The target was a bacterial transcriptional repressor, or one domain of it, with this sequence: MEKLKVIEALRKAGLRATPQRIAICELLTESHAHPTATDIYVELKEQFPSLSLATIYNTLDVLVGIGLVNALGSIGDDKVHFDADVSPHINLACVKCHKIVDATSNFIKQLNDEINKNSGFELFGSRILYYGHCPECQKEISQLSVIQSI

The starting design was a 67-residue minibinder with this sequence: SREEELELFEDFRDRVRRTGGREVFDFLLRGYYLIAKEMAQSDDPEDRRIYREFAEEFEAVLRRLAQ

Folding the sequences together gives this model.
């Protein structure tokens, strides 16, 4: 179902649904790591030796533009991460290791309903991003603090 | 291919020129800029010249938009 939806969206945007573009979409849909364009390139280069970063960026441009993918802003690593889960949800970003994980809340729908009602916009999606330290980085920071105390 | 890559860059440059860079995603403009800078280090003298020109044009747009 997702693949057929992607093929139709690419064609409507005037792009051929090439095997390379379909593979980019599939990687994004199955990824738990919220990849960058470079991550996608490294992952797919062996399967598609002629694949270029420019082709990946053009595909991402279309997918973000039609709302199938979200471009998640940089969180200190000076890179854009991409997320194919466009349902209302929360991303949690670690500012130290740059890991991004998903979170949910029962209140996202209420927030979105209020914004839809009050804004007058035709809205295609939303994104909530929190910044902080992941559990692994918190542990590392805590261990350093213990070591430094007498 | 090299020809297909150049076509992508020419098409994107035309889009940037038409819109002043205002109707393109920031990640896309930065992506093309960084690729052009890398390709401006090519062993091929013609590619060095062509992609240096792309990189300079995209850098100028990025600077203008940052003001």
């Amino acid at each position: 179902m997702e693949k057929l939806k992607v093929i139709e969206a690419l064609r409507k945007a005037g792009l051929r649904a090439t095997p390379q573009r379909i593979a980019i979409c599939e990687l994004l849909t199955e990824s738990h790591a919220h990849p960058t364009a470079t991550d996608i390139y490294v992952e797919l280069k062996e399967q598609f030796p002629s694949l270029s970063l420019a082709t990946i960026y053009n595909t991402l441009d279309v997918l973000v533009g039609i709302g199938l993918v979200n471009a998640l802003g940089s969180i200190g690593d000076d890179k854009v991460h991409f997320d194919a889960d466009v349902s209302p949800h929360i991303n949690l970003a670690c500012v130290k290791c740059h890991k991004i994980v998903d979170a949910t809340s029962n209140f996202i729908k209420q927030l979105n309903d209020e914004i839809n009602k009050n804004s007058g916009f035709e809205l295609f999606g939303s994104r909530i991003l929190y910044y902080g330290h992941c559990p692994e980085c918190q542990k590392e920071i805590s261990q350093l603090s213990v070591i430094q105390s007498i | 291919s090299r020809e297909e890559e150049l076509e992508l860059f020419e098409d994107f440059r035309d889009r940037v020129r038409r819109t002043g860079g205002r109707e393109v995603f920031d990640f896309l403009l930065r992506g093309y800029y960084l690729i052009a800078k890398e390709m401006a280090q090519s062993d091929d003298p013609e590619d060095r010249r062509i992609y240096r020109e792309f990189a300079e044009e995209f850098e100028a747009v990025l600077r203008r938009l940052a003001q």

The site comprised a helical stretch of the target from Leu53 to Gly65, together with Ala71 and Phe82 in strands and Ser52 and Val80 in loops. It was largely hydrophobic, with an acidic residue, Asp61, in its midst. The binder faced it with Glu5, Leu8 and Arg15 from helix 1, Phe25 from a loop, and Phe27, Leu28 and Ile35 from helix 2. All structures and binding effects described here were inferred by computation, and none was measured. Each step made one substitution in the binder and compared the result with the best design so far.

## Step 1: Leu28Asp

Leu28Asp put a carboxylate on helix 2, where leucine had rested against target Tyr57 and Asp61. Predicted affinity fell sharply, and the variant could not be placed reliably on the target. A negative charge here probably repelled target Asp61 and was costly to bury beside an aromatic ring.

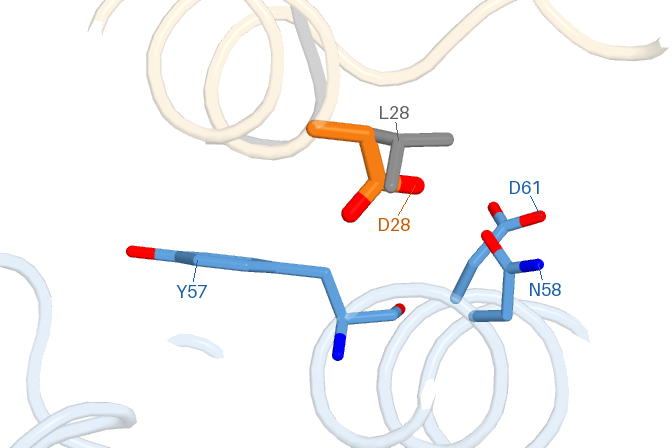
Leu28Asp overlaid on the earlier pose near target Tyr57, Asn58 and Asp61, with the old side chain gray, the new one orange and target residues blue. The close-ups each come from a single predicted structure, whose polar contacts are dashed; some don't hold up in repeat predictions, and the text doesn't count them.

## Step 2: Glu5Val

Glu5, early in binder helix 1, formed a hydrogen bond with target Ser52. With Glu5Val, the modelled interaction became much weaker, and no dependable binding arrangement emerged. The valine side chain cannot accept a hydrogen bond, so the likely cause was the loss of this polar anchor.

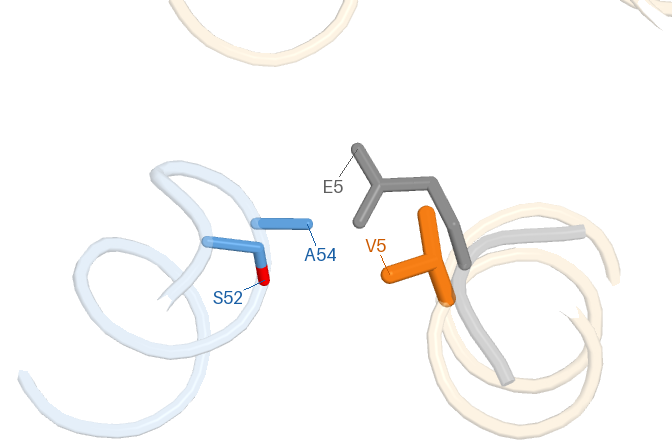
Glu5Val is shown beside target Ser52 and Ala54.

## Step 3: Phe27Thr

Phe27Thr replaced the helix 2 ring that sat in a pocket formed by target Tyr57, Leu60, Asp61, Val64, Ala71, Val80 and Phe82. The predicted effect was strongly negative, leaving the binder's position uncertain. Small, polar threonine presumably could not fill this broad, mostly nonpolar space.

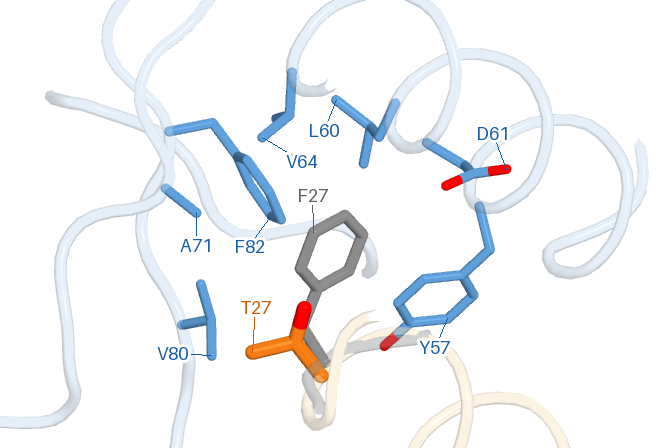
Phe27Thr is superimposed on the earlier pose among target residues including Tyr57, Val64 and Phe82.

## Step 4: Arg15Gln

Arg15Gln removed the positive charge from a helix 1 residue that formed a salt bridge with target Asp61. The modelled interface deteriorated severely, and the complex no longer had a trustworthy geometry. Glutamine can form hydrogen bonds but is shorter and neutral, which suggested that arginine's charge, reach or both were needed.

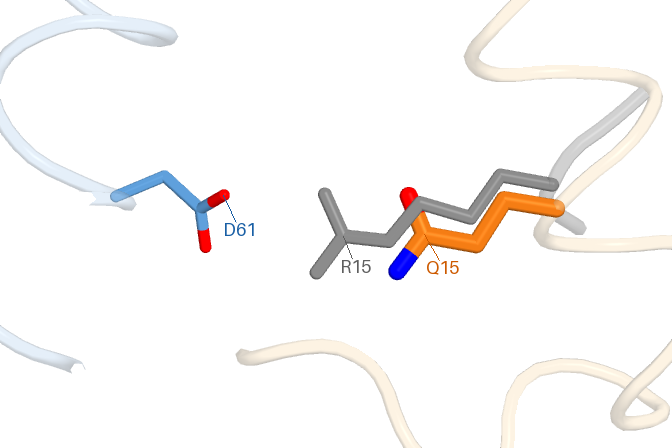
Arg15Gln is shown with target Asp61.

## Step 5: Tyr32Phe

Tyr32Phe took the hydroxyl from a helix 2 residue that only grazed target Ala54 and Asn58. Predicted affinity fell, so the starting design was retained. The new phenylalanine and binder Glu5 both settled against target Ala54, while binder Phe25 reached target Asp61. These added contacts did not explain the decline, although a hydroxyl may have suited this partly polar edge better than a bare ring.

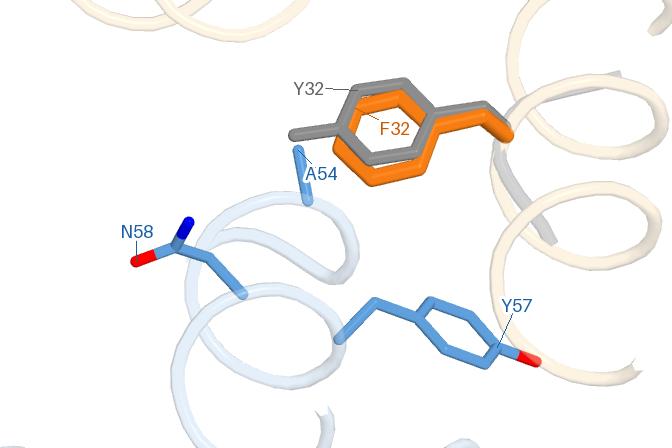
Tyr32Phe appears alongside target Ala54, Tyr57 and Asn58.

## Step 6: Glu5Asp

Glu5Asp shortened the helix 1 side chain that hydrogen-bonded to target Ser52 by one methylene, preserving its charge. The modelled interaction became stronger, and this variant was carried forward as the best design so far. Asp5 kept the hydrogen bond, while binder Leu8 gained contact with target Asn58 and binder Tyr32 with target Tyr57. The shorter side chain may have drawn the helices closer to the target, and it had less flexibility to lose on binding.

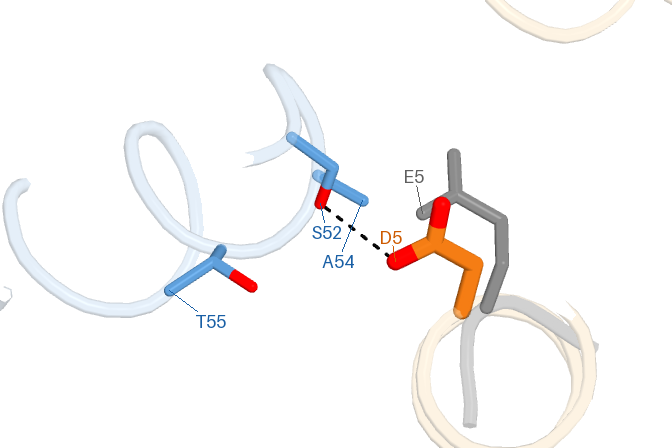
Glu5Asp is shown near target Ser52, Ala54 and Thr55.

## Step 7: Tyr32Phe

Tyr32Phe was next made in the Asp5 design, where the binder's tyrosine leaned against target Tyr57. Here predicted affinity dropped steeply. Phenylalanine made only glancing contact with target Ala54 and Tyr57. Both backgrounds thus favored tyrosine, perhaps because its hydroxyl helped to orient or solvate the ring.

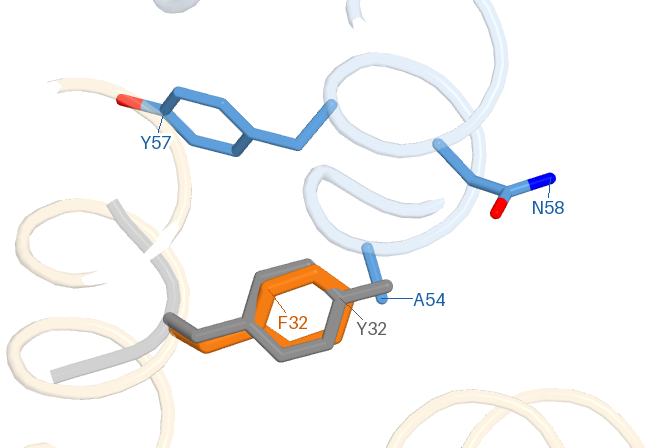
Tyr32Phe is drawn with target Ala54, Tyr57 and Asn58.

## Step 8: Asp5Met

Asp5Met exchanged the helix 1 partner of target Ser52 for a long, flexible, nonpolar side chain. This was expected to reduce affinity greatly, and no convincing bound orientation was found. Methionine is similar in length to glutamate, which had been tolerated, so the missing carboxylate was a likelier cause than size.

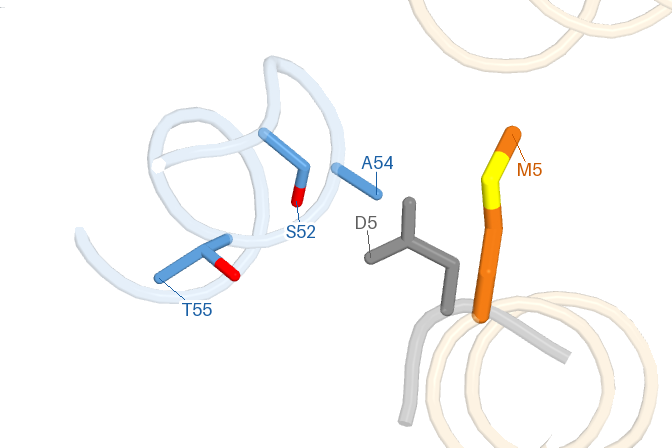
Asp5Met appears beside target Ser52, Ala54 and Thr55.

## Step 9: Phe9Tyr

Phe9Tyr added a hydroxyl to a helix 1 ring that lightly brushed target Ala54. The modelled interface deteriorated markedly. Tyr9 remained just as peripheral, but binder Ile35 lost contact with target Ala54, and binder Tyr32 formed a hydrogen bond to that alanine's backbone. The effect may have been indirect, with the hydroxyl disturbing how the binder's helices fitted together.

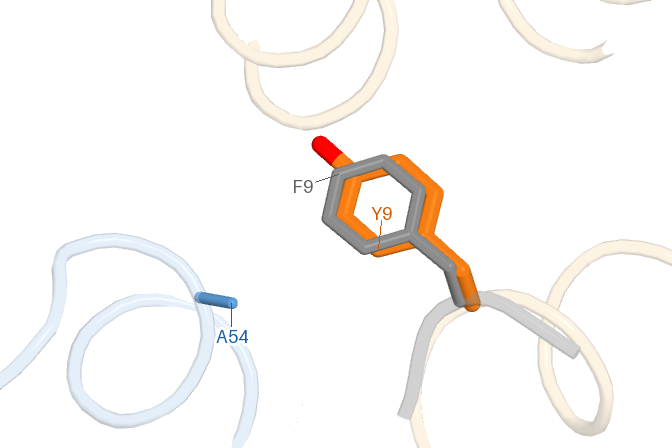
Phe9Tyr is shown with target Ala54.

## Step 10: Phe27Tyr

Phe27Tyr placed a hydroxyl on the helix 2 ring occupying the target pocket around Leu60, Val64 and Phe82. The modelled interaction grew far weaker. Tyr27 still met target Tyr57, Ala71, Val80 and Phe82, but no longer Leu60, Asp61 or Val64. Binder Phe25 also parted from target Gly65 and binder Tyr32 from target Tyr57, although binder Phe9 closed onto target Ala54. The cost of burying a hydroxyl probably shifted the ring in the pocket.

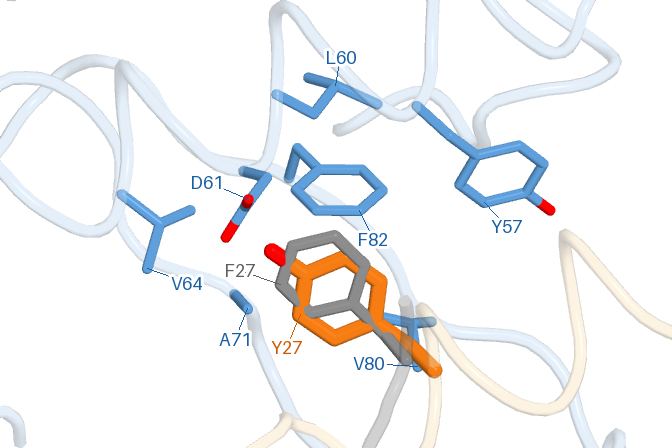
Phe27Tyr is shown among target residues including Tyr57, Leu60, Val64 and Phe82.

## Step 11: Asp5Pro

Asp5Pro introduced proline into helix 1 at the residue hydrogen-bonded to target Ser52. A large fall in predicted affinity followed, with no well-defined placement of the binder. Like valine and methionine, proline offered the serine no side-chain acceptor, which was the probable cause. It may also have distorted the start of the helix.

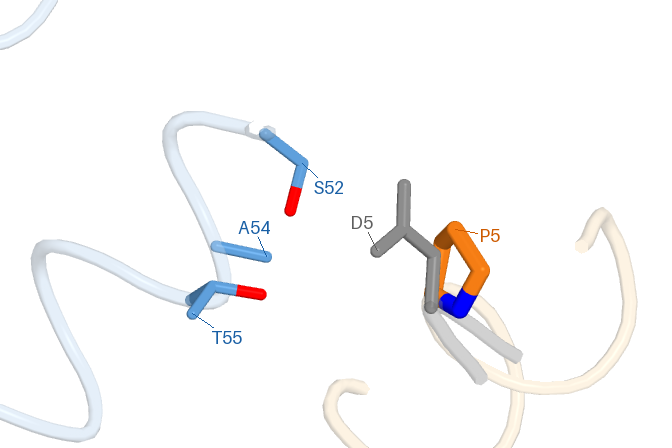
Asp5Pro is drawn near target Ser52, Ala54 and Thr55.

## Step 12: Leu28Ala

Leu28Ala trimmed the helix 2 side chain lying against target Tyr57 and Asp61 to a methyl group. Predicted affinity rose, and the variant, carrying both Asp5 and Ala28, became the best design so far. Ala28 touched only target Asp61. Binder Asp5 gained contact with target Ala54, while binder Tyr32 lost its contact with target Tyr57. Alanine favors helices and may have relieved crowding, without bringing in the negative charge that aspartate had placed here.

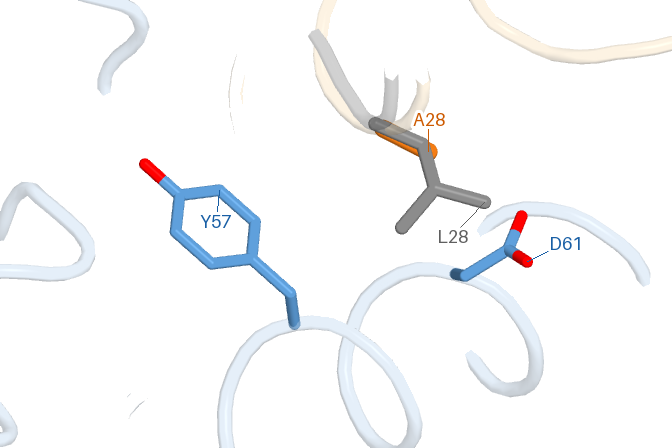
Leu28Ala is shown next to target Tyr57 and Asp61.

## Step 13: Phe27Trp

Phe27Trp enlarged the helix 2 ring held among target Tyr57, Val64, Phe82 and their neighbors. Predicted affinity was essentially unchanged, and phenylalanine was kept. Trp27 reached all the same target residues, though binder Ala28 lost contact with target Asp61. The pocket apparently accepted a larger, mostly nonpolar aromatic group without rewarding its extra bulk.

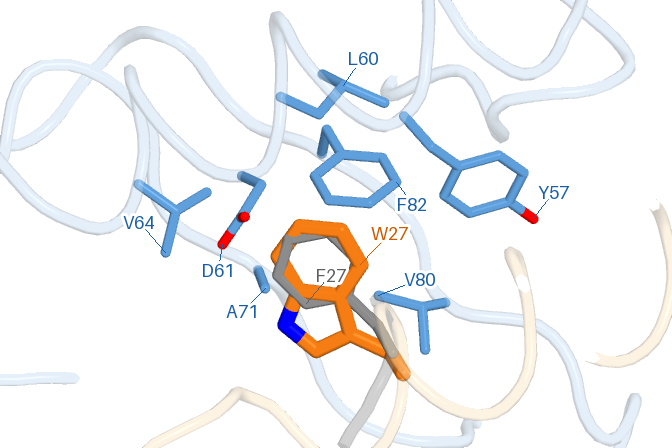
Phe27Trp appears with target Tyr57, Leu60, Asp61, Val64, Ala71, Val80 and Phe82.

## Step 14: Arg52Gly

Arg52Gly removed a side chain on binder helix 3 that had no persistent contact with the target. The predicted effect was neutral, and the substitution was not adopted. Glycine likewise made no lasting contact, suggesting that this position contributed little to recognition.

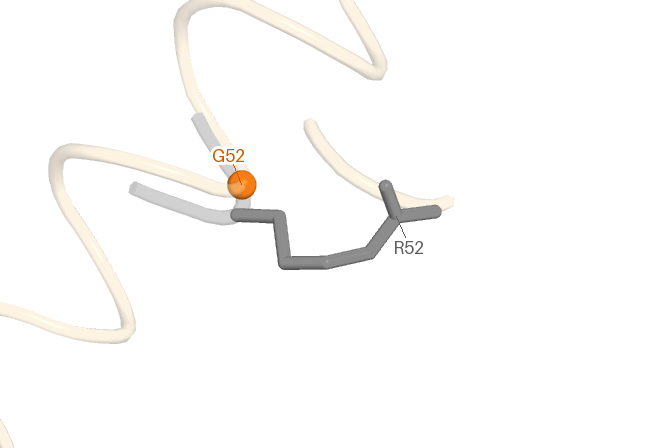
Arg52Gly is shown with no target residue near enough to draw.

## Step 15: Asp26Glu

Asp26Glu lengthened an acidic residue at the start of helix 2 that did not consistently touch the target. The modelled interaction weakened. Glu26 also lacked a stable partner on the target, so the contacts gave no explanation. One possibility was that aspartate better supported the turn between binder Phe25 and Phe27.

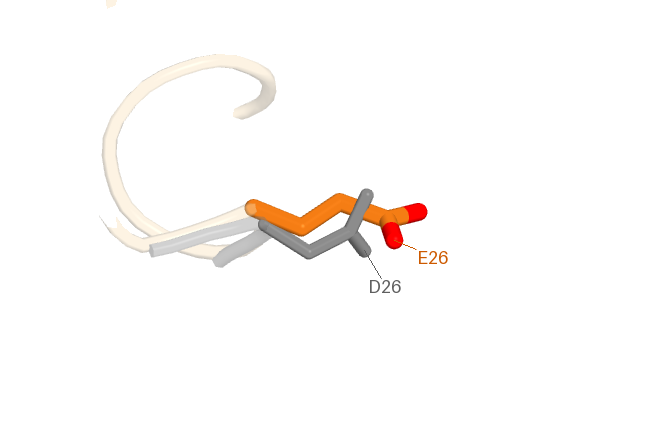
Asp26Glu is shown without target residues, none being close enough.

## Step 16: Ile50Val

Ile50Val shortened a hydrophobic helix 3 residue that had no regular contact with the target. Predicted affinity stayed about level, and isoleucine was retained. Valine also remained off the interface, and its similar branched shape probably left the binder's fold intact.

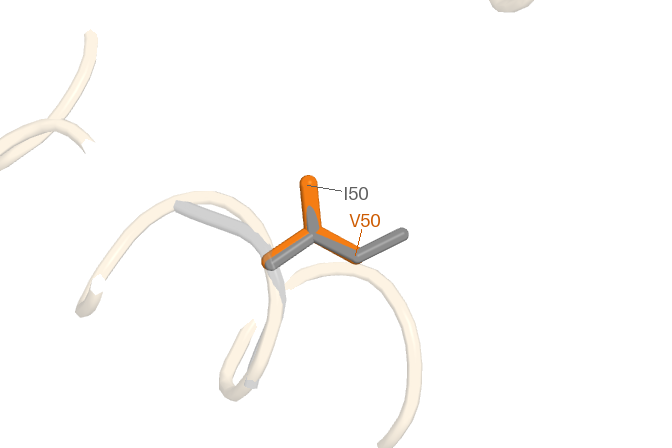
Ile50Val appears with no target residue in drawing range.

## Step 17: Phe27Arg

Phe27Arg put a charged side chain on helix 2 in place of the ring nestled among target Tyr57, Leu60, Val64 and Phe82. The predicted effect was heavily negative, and the binding mode became indeterminate. Although target Asp61 bordered the pocket, it apparently could not offset the cost of burying a charge and losing the aromatic ring.

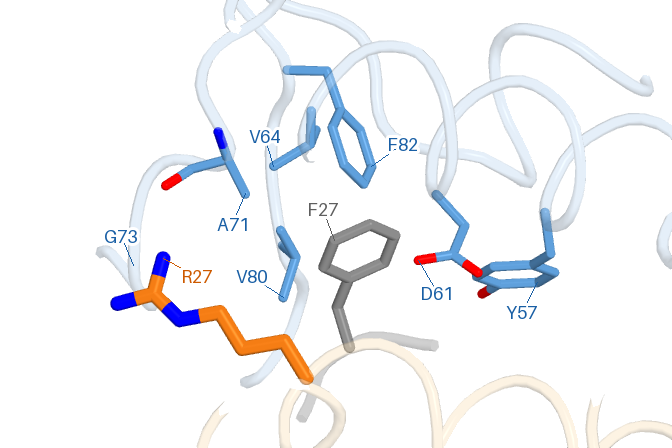
Phe27Arg is overlaid on the earlier pose near target residues including Tyr57, Asp61, Val64 and Phe82.

## Step 18: Leu8Ala

Leu8Ala cut back the helix 1 side chain that covered target Ala54 and Asn58. The modelled interface deteriorated greatly. Ala8 reached only target Ala54, which in turn lost its contacts with binder Asp5 and Ile35. Binder Arg15 gained a hydrogen bond to target Asn58, and binder Phe25 met target Asp61, also bonding to it through its own backbone. These gains did not compensate, suggesting that leucine's bulk helped to seat both helices.

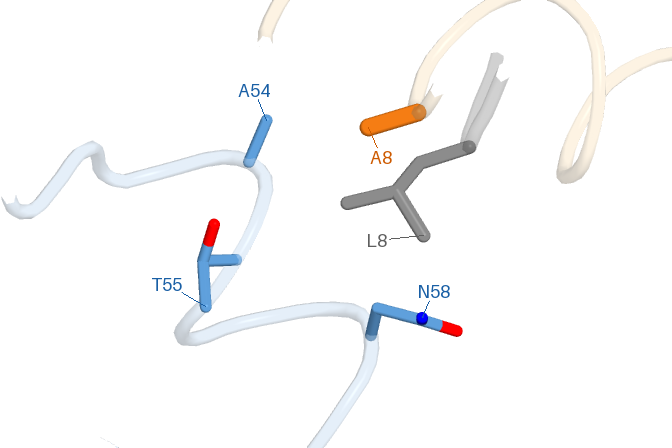
Leu8Ala is drawn beside target Ala54, Thr55 and Asn58.

## Step 19: Thr19Ser

Thr19Ser removed a methyl group from a helix 1 residue with no sustained target contact. The modelled interaction was about as strong as before, and threonine stayed. Serine also had no steady partner on the target, so the methyl group seemed to matter little.

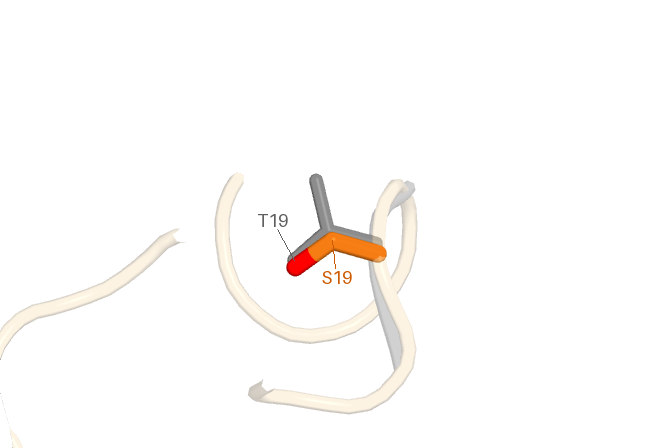
Thr19Ser is shown with no target residue close enough to include.

## The final design and the target's preferences

The best design overall carried Glu5Asp and Leu28Ala. Its predicted affinity was far higher than that of the starting design, and its interface was modelled with confidence.

Final sequence: SREEDLELFEDFRDRVRRTGGREVFDFALRGYYLIAKEMAQSDDPEDRRIYREFAEEFEAVLRRLAQ

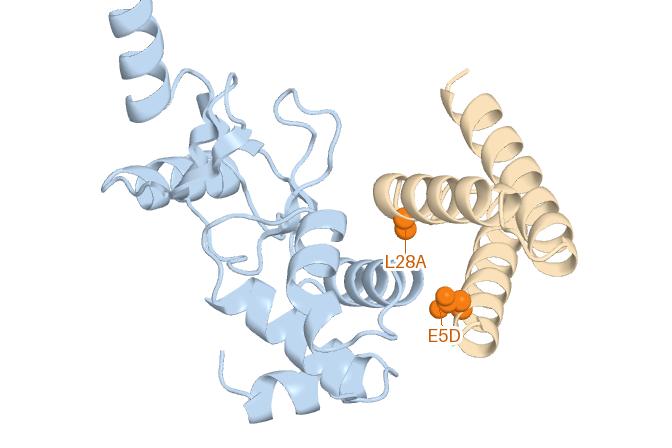
The whole final complex is shown with the target pale blue, the binder pale orange and the side chains from Glu5Asp and Leu28Ala as orange spheres.

The predictions favored a hydrophobic center held between polar anchors. At the center, binder position 27 needed a large, mostly nonpolar aromatic ring, phenylalanine or tryptophan, in the pocket around target Tyr57, Val64 and Phe82. The anchors were a carboxylate at binder position 5, preferably aspartate, for target Ser52, and arginine at position 15 for target Asp61. Binder position 8 favored leucine's bulk over target Ala54 and Asn58, whereas position 28 did best with small, uncharged alanine. Binder Phe25 covered target Val64 and Gly65, and binder Ile35 covered target Leu53, Ala54 and Tyr57, but neither was varied.

In the binder, the predictions disfavored nonpolar residues at position 5, a truncated side chain at 8, neutral glutamine at 15, a hydroxyl or positive charge at 27, and an acid at 28. They also favored keeping Phe9, Asp26 and Tyr32, where even conservative substitutions were expected to reduce affinity despite limited or absent contact with the target.